Minibinder variants against the Tol-pal system-associated acyl-CoA thioesterase

The starting design is a 67-residue minibinder that lays its first strand along a strand of the Tol-pal system-associated acyl-CoA thioesterase from Pseudomonadota, with its helix against a neighbouring target helix.

Target sequence: MSEARFSWPTRIYWEDTDAGGVVYHARYVAFMERARTEWMRALGYGQEAMRSGDGQVFVVRAMTLDFLKPARLDDALSVTVELVQCRRASLLMEQSVMRGEEVLVTSQVRLAAVGARDFKPQAIDDTLYATLHPLQTKHA

Starting design: LMVKVIANHRNADGRRLRVTYLFDADLPPDPDDYEAEYVALDGKPLSKEDLAFLKRQAREWVRVGRQ

Computed backbone of the complex, before any changes:
Amino acid sequence: MSEARFSWPTRIYWEDTDAGGVVYHARYVAFMERARTEWMRALGYGQEAMRSGDGQVFVVRAMTLDFLKPARLDDALSVTVELVQCRRASLLMEQSVMRGEEVLVTSQVRLAAVGARDFKPQAIDDTLYATLHPLQTKHA
Amino acid sequence: LMVKVIANHRNADGRRLRVTYLFDADLPPDPDDYEAEYVALDGKPLSKEDLAFLKRQAREWVRVGRQ
Repeated sequence: MSEARFSWPTRIYWEDTDAGGVVYHARYVAFMERARTEWMRALGYGQEAMRSGDGQVFVVRAMTLDFLKPARLDDALSVTVELVQCRRASLLMEQSVMRGEEVLVTSQVRLAAVGARDFKPQAIDDTLYATLHPLQTKHA
Repeated sequence: LMVKVIANHRNADGRRLRVTYLFDADLPPDPDDYEAEYVALDGKPLSKEDLAFLKRQAREWVRVGRQ
């Protein structure tokens, strides 16, 4: 049973906040994207390696976010990444922004694999798919 | 590539609010030209304050959140 849920640290700086030190809600999306990028890197798929040659990228197709509690200036946050479902051409991911044990934001994100140059839909690379498919947390 | 984003928020009184964005991910972001729907999840009309809050969130989303 996998206990490890990937997380990535994020510190809140003034650039992330309004004048009162409260994080703009849109900034959480960037934090989540960085965490997904680092999750892929930890699996051996850095951004450069994936884009080289005829590489493919993942783009967001749909996202649902629930903003529960605000983050503030100088907060140290943890952004989780969980692969819920891996299909041949898309990924369903769940991510949360945490301050310690406190959940600030939850999200579900569907990503589609596309060609890096033409952005046309395509199946996930076979080697990458074989790496990702066992990591999904859905039962079946 | 058309993208749908649903963002759920709460106002200061705990009222649940929703913004739904629809945009073409192949086009550059334009904070003054996007499609969004704003609703209160209780089905009642949005106050002026709640609508302004949601519109402010949508503009910030288009400006920084899509990058």

Binder Lys4, Ile6 and Asn8 form a ladder of backbone hydrogen bonds with target Arg61, Met63, Leu65 and Phe67, and binder His9 meets target His25 and Phe67. From the binder helix, Gln57, Glu60, Trp61 and Val64 reach the target between Tyr24 and Val29. All structures and mutation effects here come from computational prediction, and none is measured. Each candidate is built on the working design, the best so far, and compared with it.

1. The first candidate changes asparagine 8 to tryptophan and glutamine 57 to tyrosine. Asn8 pairs with the backbone of target Leu65 and Phe67 and hydrogen-bonds to Asp66, while Gln57 hydrogen-bonds to target His25. For this binder, the pair is predicted to hinder binding severely. No reliable bound arrangement emerges. Two large aromatics may crowd these polar sites, but neither can be blamed individually.

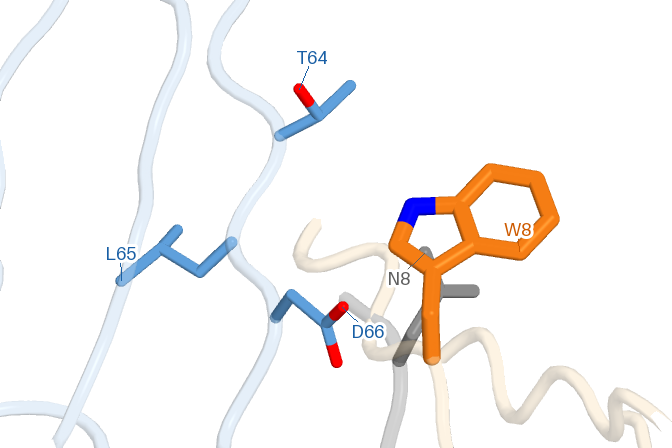
Asparagine 8 to tryptophan near target Thr64, Leu65 and Asp66, with the old side chain gray, the new one orange and target residues blue. The close-ups each come from a single predicted structure, whose polar contacts are dashed; the description keeps to bonds found in a majority of the models.

2. Isoleucine 6 to arginine alters a strand residue that pairs with target Met63 and Leu65 and rests against Thr64. The mutation is worth a look because it is expected to impair binding. The binder's placement becomes uncertain, possibly because a flexible, charged side chain supports the pairing less well than a compact aliphatic one.

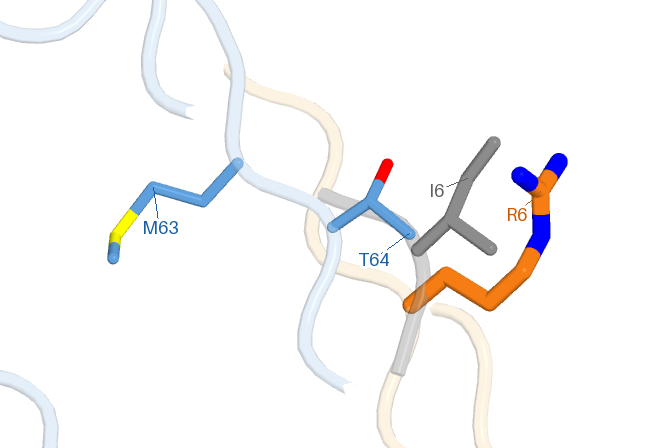
Isoleucine 6 to arginine beside target Met63 and Thr64.

3. Histidine 9 to phenylalanine replaces a first-strand ring that hydrogen-bonds to target His25 and lies against both His25 and Phe67. Once it is made, the binder is predicted to grip more tightly than the working design does. Phe9 keeps both packing partners without the hydrogen bond, and binder Met2 loses its bond to target Arg61. A nonpolar ring probably suits this aromatic patch better. Phe9 is carried forward.

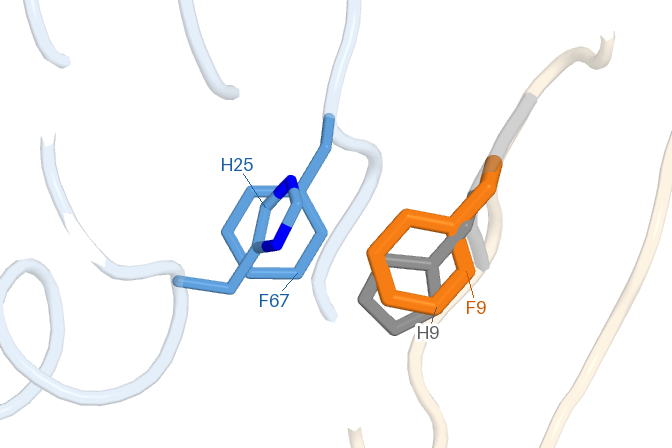
Histidine 9 to phenylalanine beside target His25 and Phe67.

4. Arginine 16 to lysine changes a second-strand residue that forms a salt bridge with target Asp66 in the working design. If it is applied, binding is expected to stay flat. Lys16 finds no lasting partner on the target, while binder Phe53 settles against target His25. The bridge appears dispensable, and the working design stands.

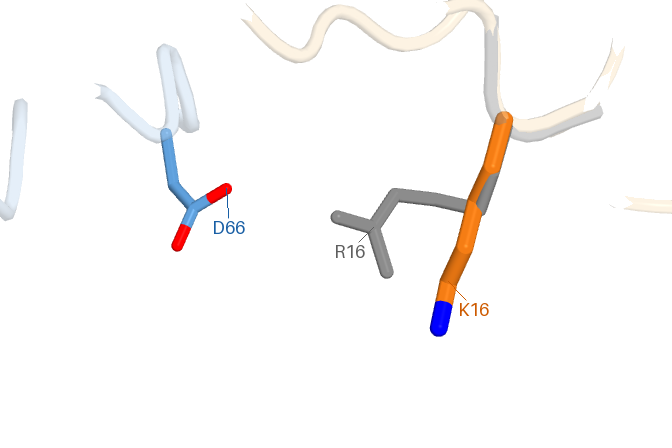
Arginine 16 to lysine near target Asp66.

5. Arginine 16 to tyrosine puts an aromatic ring in place of the same partner of target Asp66. The predicted affinity trails that of the working design. As with lysine, the bridge disappears and binder Phe53 meets target His25, so the contacts do not explain the difference. Positive charge near Asp66 may help even without a steady bridge.

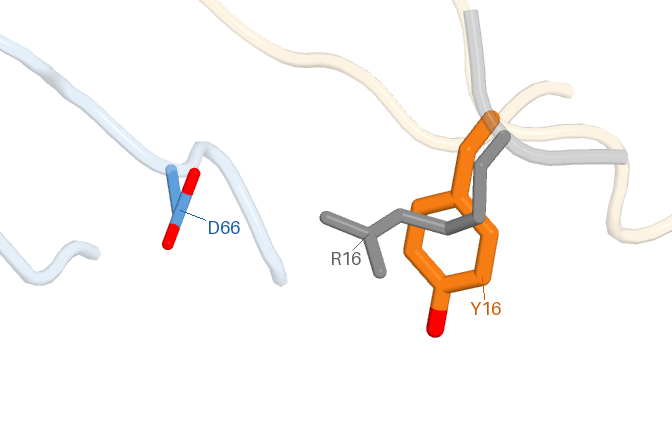
Arginine 16 to tyrosine near target Asp66.

6. Lysine 4 to glutamate reverses the charge of a strand residue paired with target Arg61 and Met63. Relative to the working design, modelled affinity is maintained. Glu4 makes the same hydrogen bonds, presumably because they need only backbone atoms. Lys4 stays.

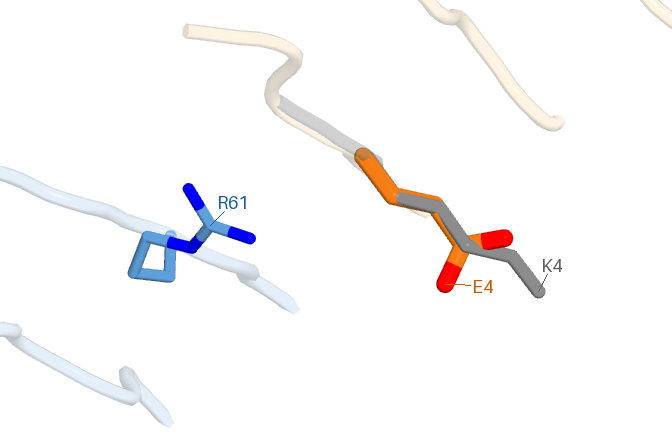
Lysine 4 to glutamate beside target Arg61.

7. Glutamine 57 to valine changes the helix residue that hydrogen-bonds to target His25. For this binder, the mutation is computed to be binding-neutral. Val57 and binder Phe53 both lean on His25, so nonpolar contact may make up for the missing bond. Gln57 is retained.

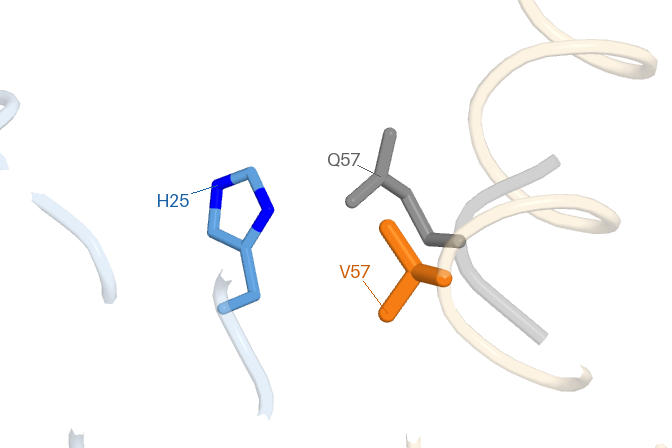
Glutamine 57 to valine beside target His25.

8. Lysine 4 to arginine keeps a positive charge where the strand pairs with target Arg61 and Met63. The point of interest is that predicted binding does not move. The backbone bonds persist, again suggesting that the main chain does most of the work here. The working design is unchanged.

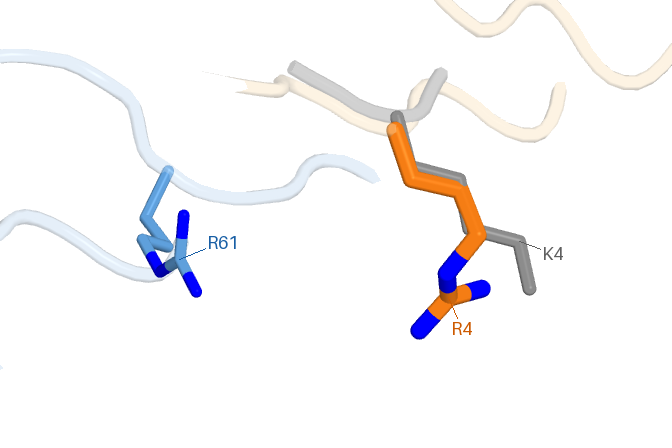
Lysine 4 to arginine beside target Arg61.

9. This candidate combines leucine 1 to serine with tryptophan 61 to isoleucine. The terminal Leu1 touches target Val59, and Trp61, on the helix, touches target Ala26. With both made, the binder is expected to hold the target more tightly than the working design does. Ser1 has no stable contact, whereas Ile61 reaches target Ala26, Leu65 and Phe67. Binder Val3 gains target Arg61, Phe53 gains target His25, and Ala7 shifts from target Phe67 to Leu65. The smaller Ile61 may let the helix seat better, though the two effects cannot be separated. Both mutations are kept.

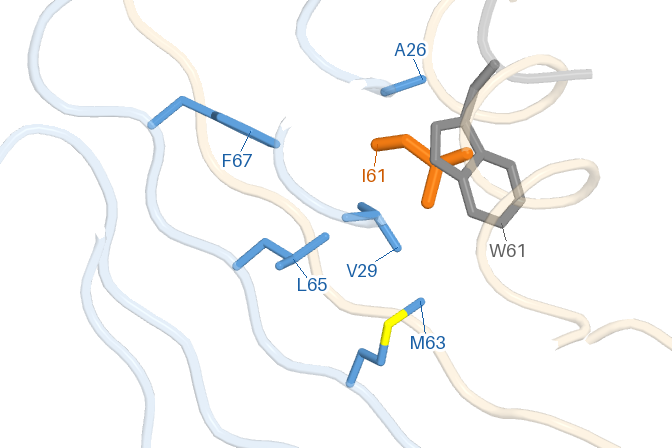
Tryptophan 61 to isoleucine among target Ala26, Val29, Met63, Leu65 and Phe67.

10. Valine 5 to asparagine alters a strand residue that only grazes target Met63. If it is applied, predicted binding goes down sharply. Asn5 nevertheless contacts target Ala62 and Met63 and hydrogen-bonds to the Met63 backbone. The cost of burying an amide and losing valine's strong strand preference may outweigh these added contacts.

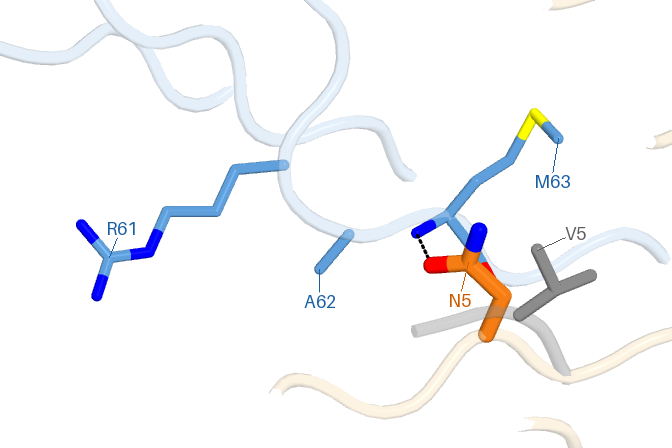
Valine 5 to asparagine beside target Arg61, Ala62 and Met63.

11. Valine 64 to leucine lengthens a helix side chain that now sits against target Val29 and Ala30. The computed affinity falls short of the working design's. Leu64 touches target Ala26 instead, which suggests it is too long for the spot valine occupies.

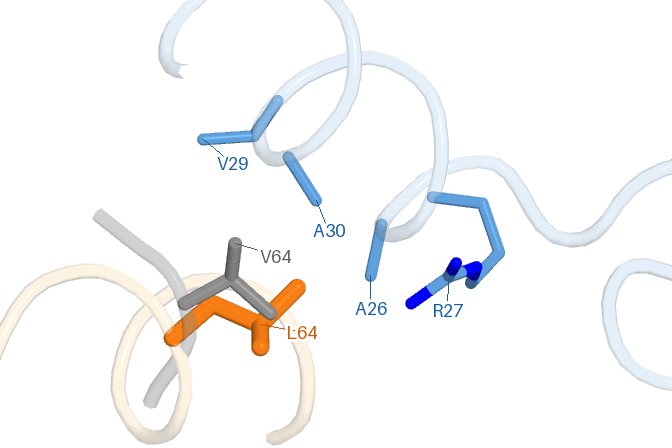
Valine 64 to leucine near target Ala26, Arg27, Val29 and Ala30.

12. Lysine 4 to glutamate returns, now alongside Ser1 and Ile61, with Lys4 still paired to target Arg61 and Met63. Against this working design, predicted affinity decreases. The backbone bonds survive, so the contacts offer no explanation. A mutation that is neutral in one background can apparently carry a cost in another.

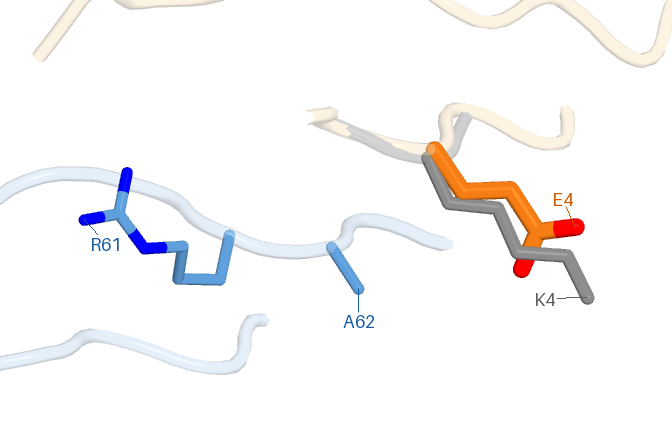
Lysine 4 to glutamate beside target Arg61 and Ala62.

13. Isoleucine 6 to phenylalanine places a ring where the strand pairs with target Met63 and Leu65 and touches Thr64. For this binder, the mutation is predicted to hinder binding greatly. Phe6 keeps those contacts, but binder Ala7 and Ile61 lose target Leu65, and binder Val64 loses target Ala30. The bulky ring may shift how both strand and helix sit.

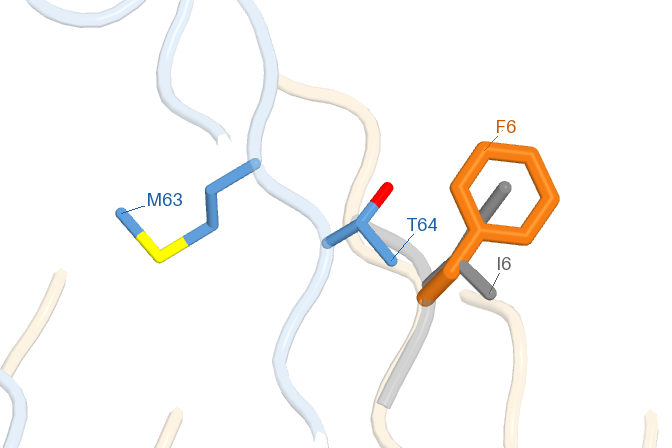
Isoleucine 6 to phenylalanine beside target Met63 and Thr64.

14. Glycine 65 to leucine adds a side chain at a helix position with no regular target contact. It merits attention because modelled binding improves. The new leucine lies against target Val29 and Val60, and binder Ser1 gains a hydrogen bond to target Arg61, although binder Ile6 and Ile61 lose their packing with target Thr64 and Leu65, respectively. Leucine probably covers an open hydrophobic patch and may also steady the helix. It joins the working design.

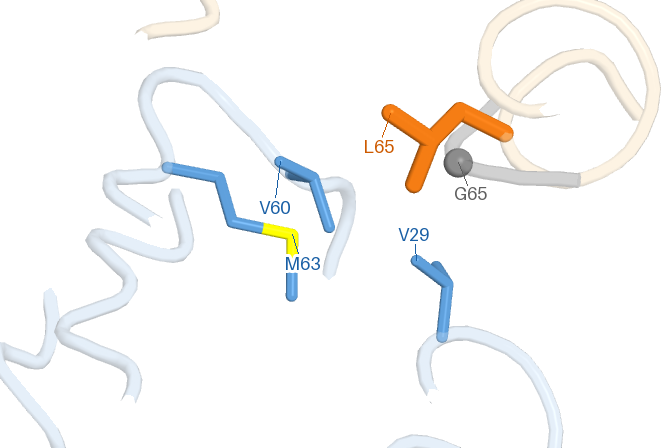
Glycine 65 to leucine near target Val29, Val60 and Met63.

15. Phenylalanine 53 to tyrosine adds a hydroxyl to a helix residue resting on target His25. Once it is made, the binder is expected to grip more loosely than the working design does. Tyr53 only brushes His25, perhaps because accommodating the hydroxyl displaces the ring.

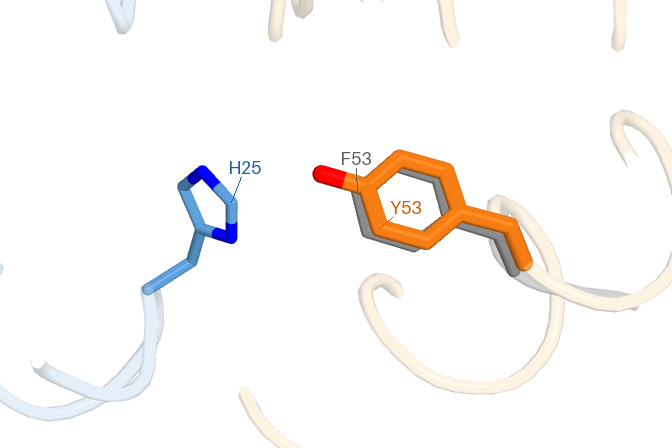
Phenylalanine 53 to tyrosine beside target His25.

16. This candidate joins isoleucine 6 to leucine with asparagine 8 to lysine. Between them, the old residues pair with target Met63, Leu65 and Phe67, and Asn8 also hydrogen-bonds to target Asp66. If both are applied, predicted binding stays level. The backbone ladder holds, and binder Lys8 and Arg16 each form a salt bridge with Asp66. These may replace the lost hydrogen bond, or the mutations may offset each other. Neither is adopted.

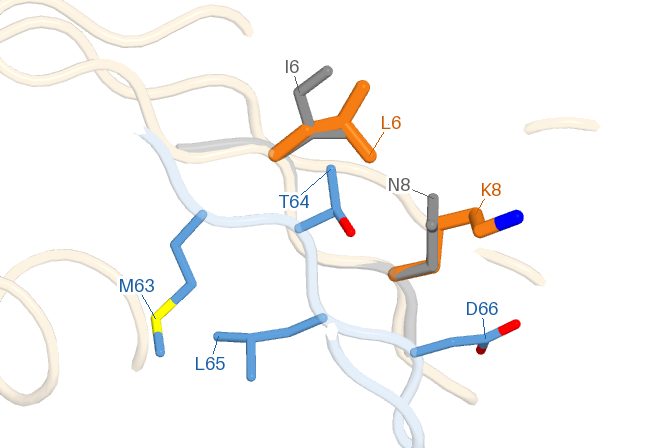
Isoleucine 6 to leucine and asparagine 8 to lysine along target Met63, Thr64, Leu65 and Asp66.

17. Proline 31 to serine changes a loop residue with no sustained target contact. The predicted affinity exceeds that of the working design. Ser31 has no such contact either, so the interface does not explain the gain, though a more relaxed loop is one possibility. Ser31 is kept.

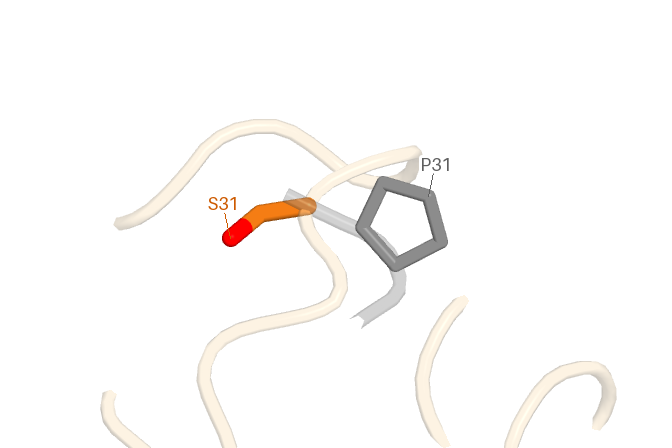
Proline 31 to serine, with no target residue close enough to be drawn.

Candidate 17 is the best overall. It carries Ser1, Phe9, Ser31, Ile61 and Leu65, has a confidently modelled interface, and is predicted to bind far better than the start.

Final design: SMVKVIANFRNADGRRLRVTYLFDADLPPDSDDYEAEYVALDGKPLSKEDLAFLKRQAREIVRVLRQ

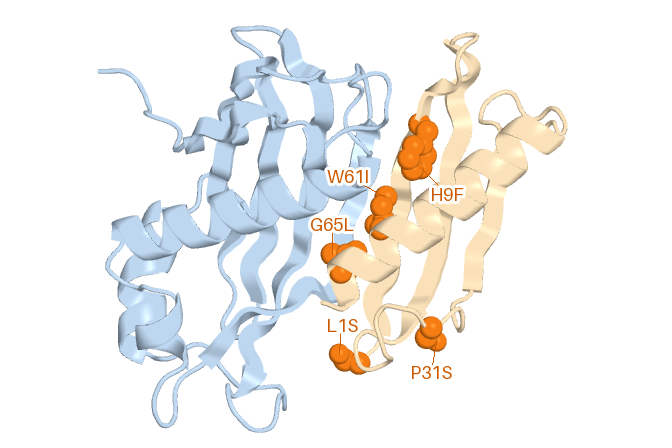
The final complex, with the target pale blue, the binder pale orange and side chains that differ from the start as orange spheres.

Against this target, the predictions favor a binder strand whose positions 4, 6 and 8 pair with the target backbone from Arg61 to Phe67. Side chains still matter along it: lysine or arginine suits position 4, valine position 5 and isoleucine position 6. Position 8 does well with a polar partner for target Asp66, either asparagine or, alongside Leu6, lysine. A positive residue is favored nearby at binder position 16.

Beside the strand, the predictions favor closely fitted nonpolar side chains. Binder Phe9 and Phe53 meet target His25, where position 57 accepts glutamine or valine. Binder Ile61 (tested only with Ser1), Val64 and Leu65 together cover target Ala26, Val29, Ala30, Val60, Met63 and Phe67. Away from the interface, serine is preferred to proline at binder position 31.

The predictions argue against giving the binder asparagine at 5, arginine or phenylalanine at 6, tyrosine at 16 or 53, leucine at 64, or Trp8 together with Tyr57. Glutamate at 4 is also disfavored once Ser1 and Ile61 are present.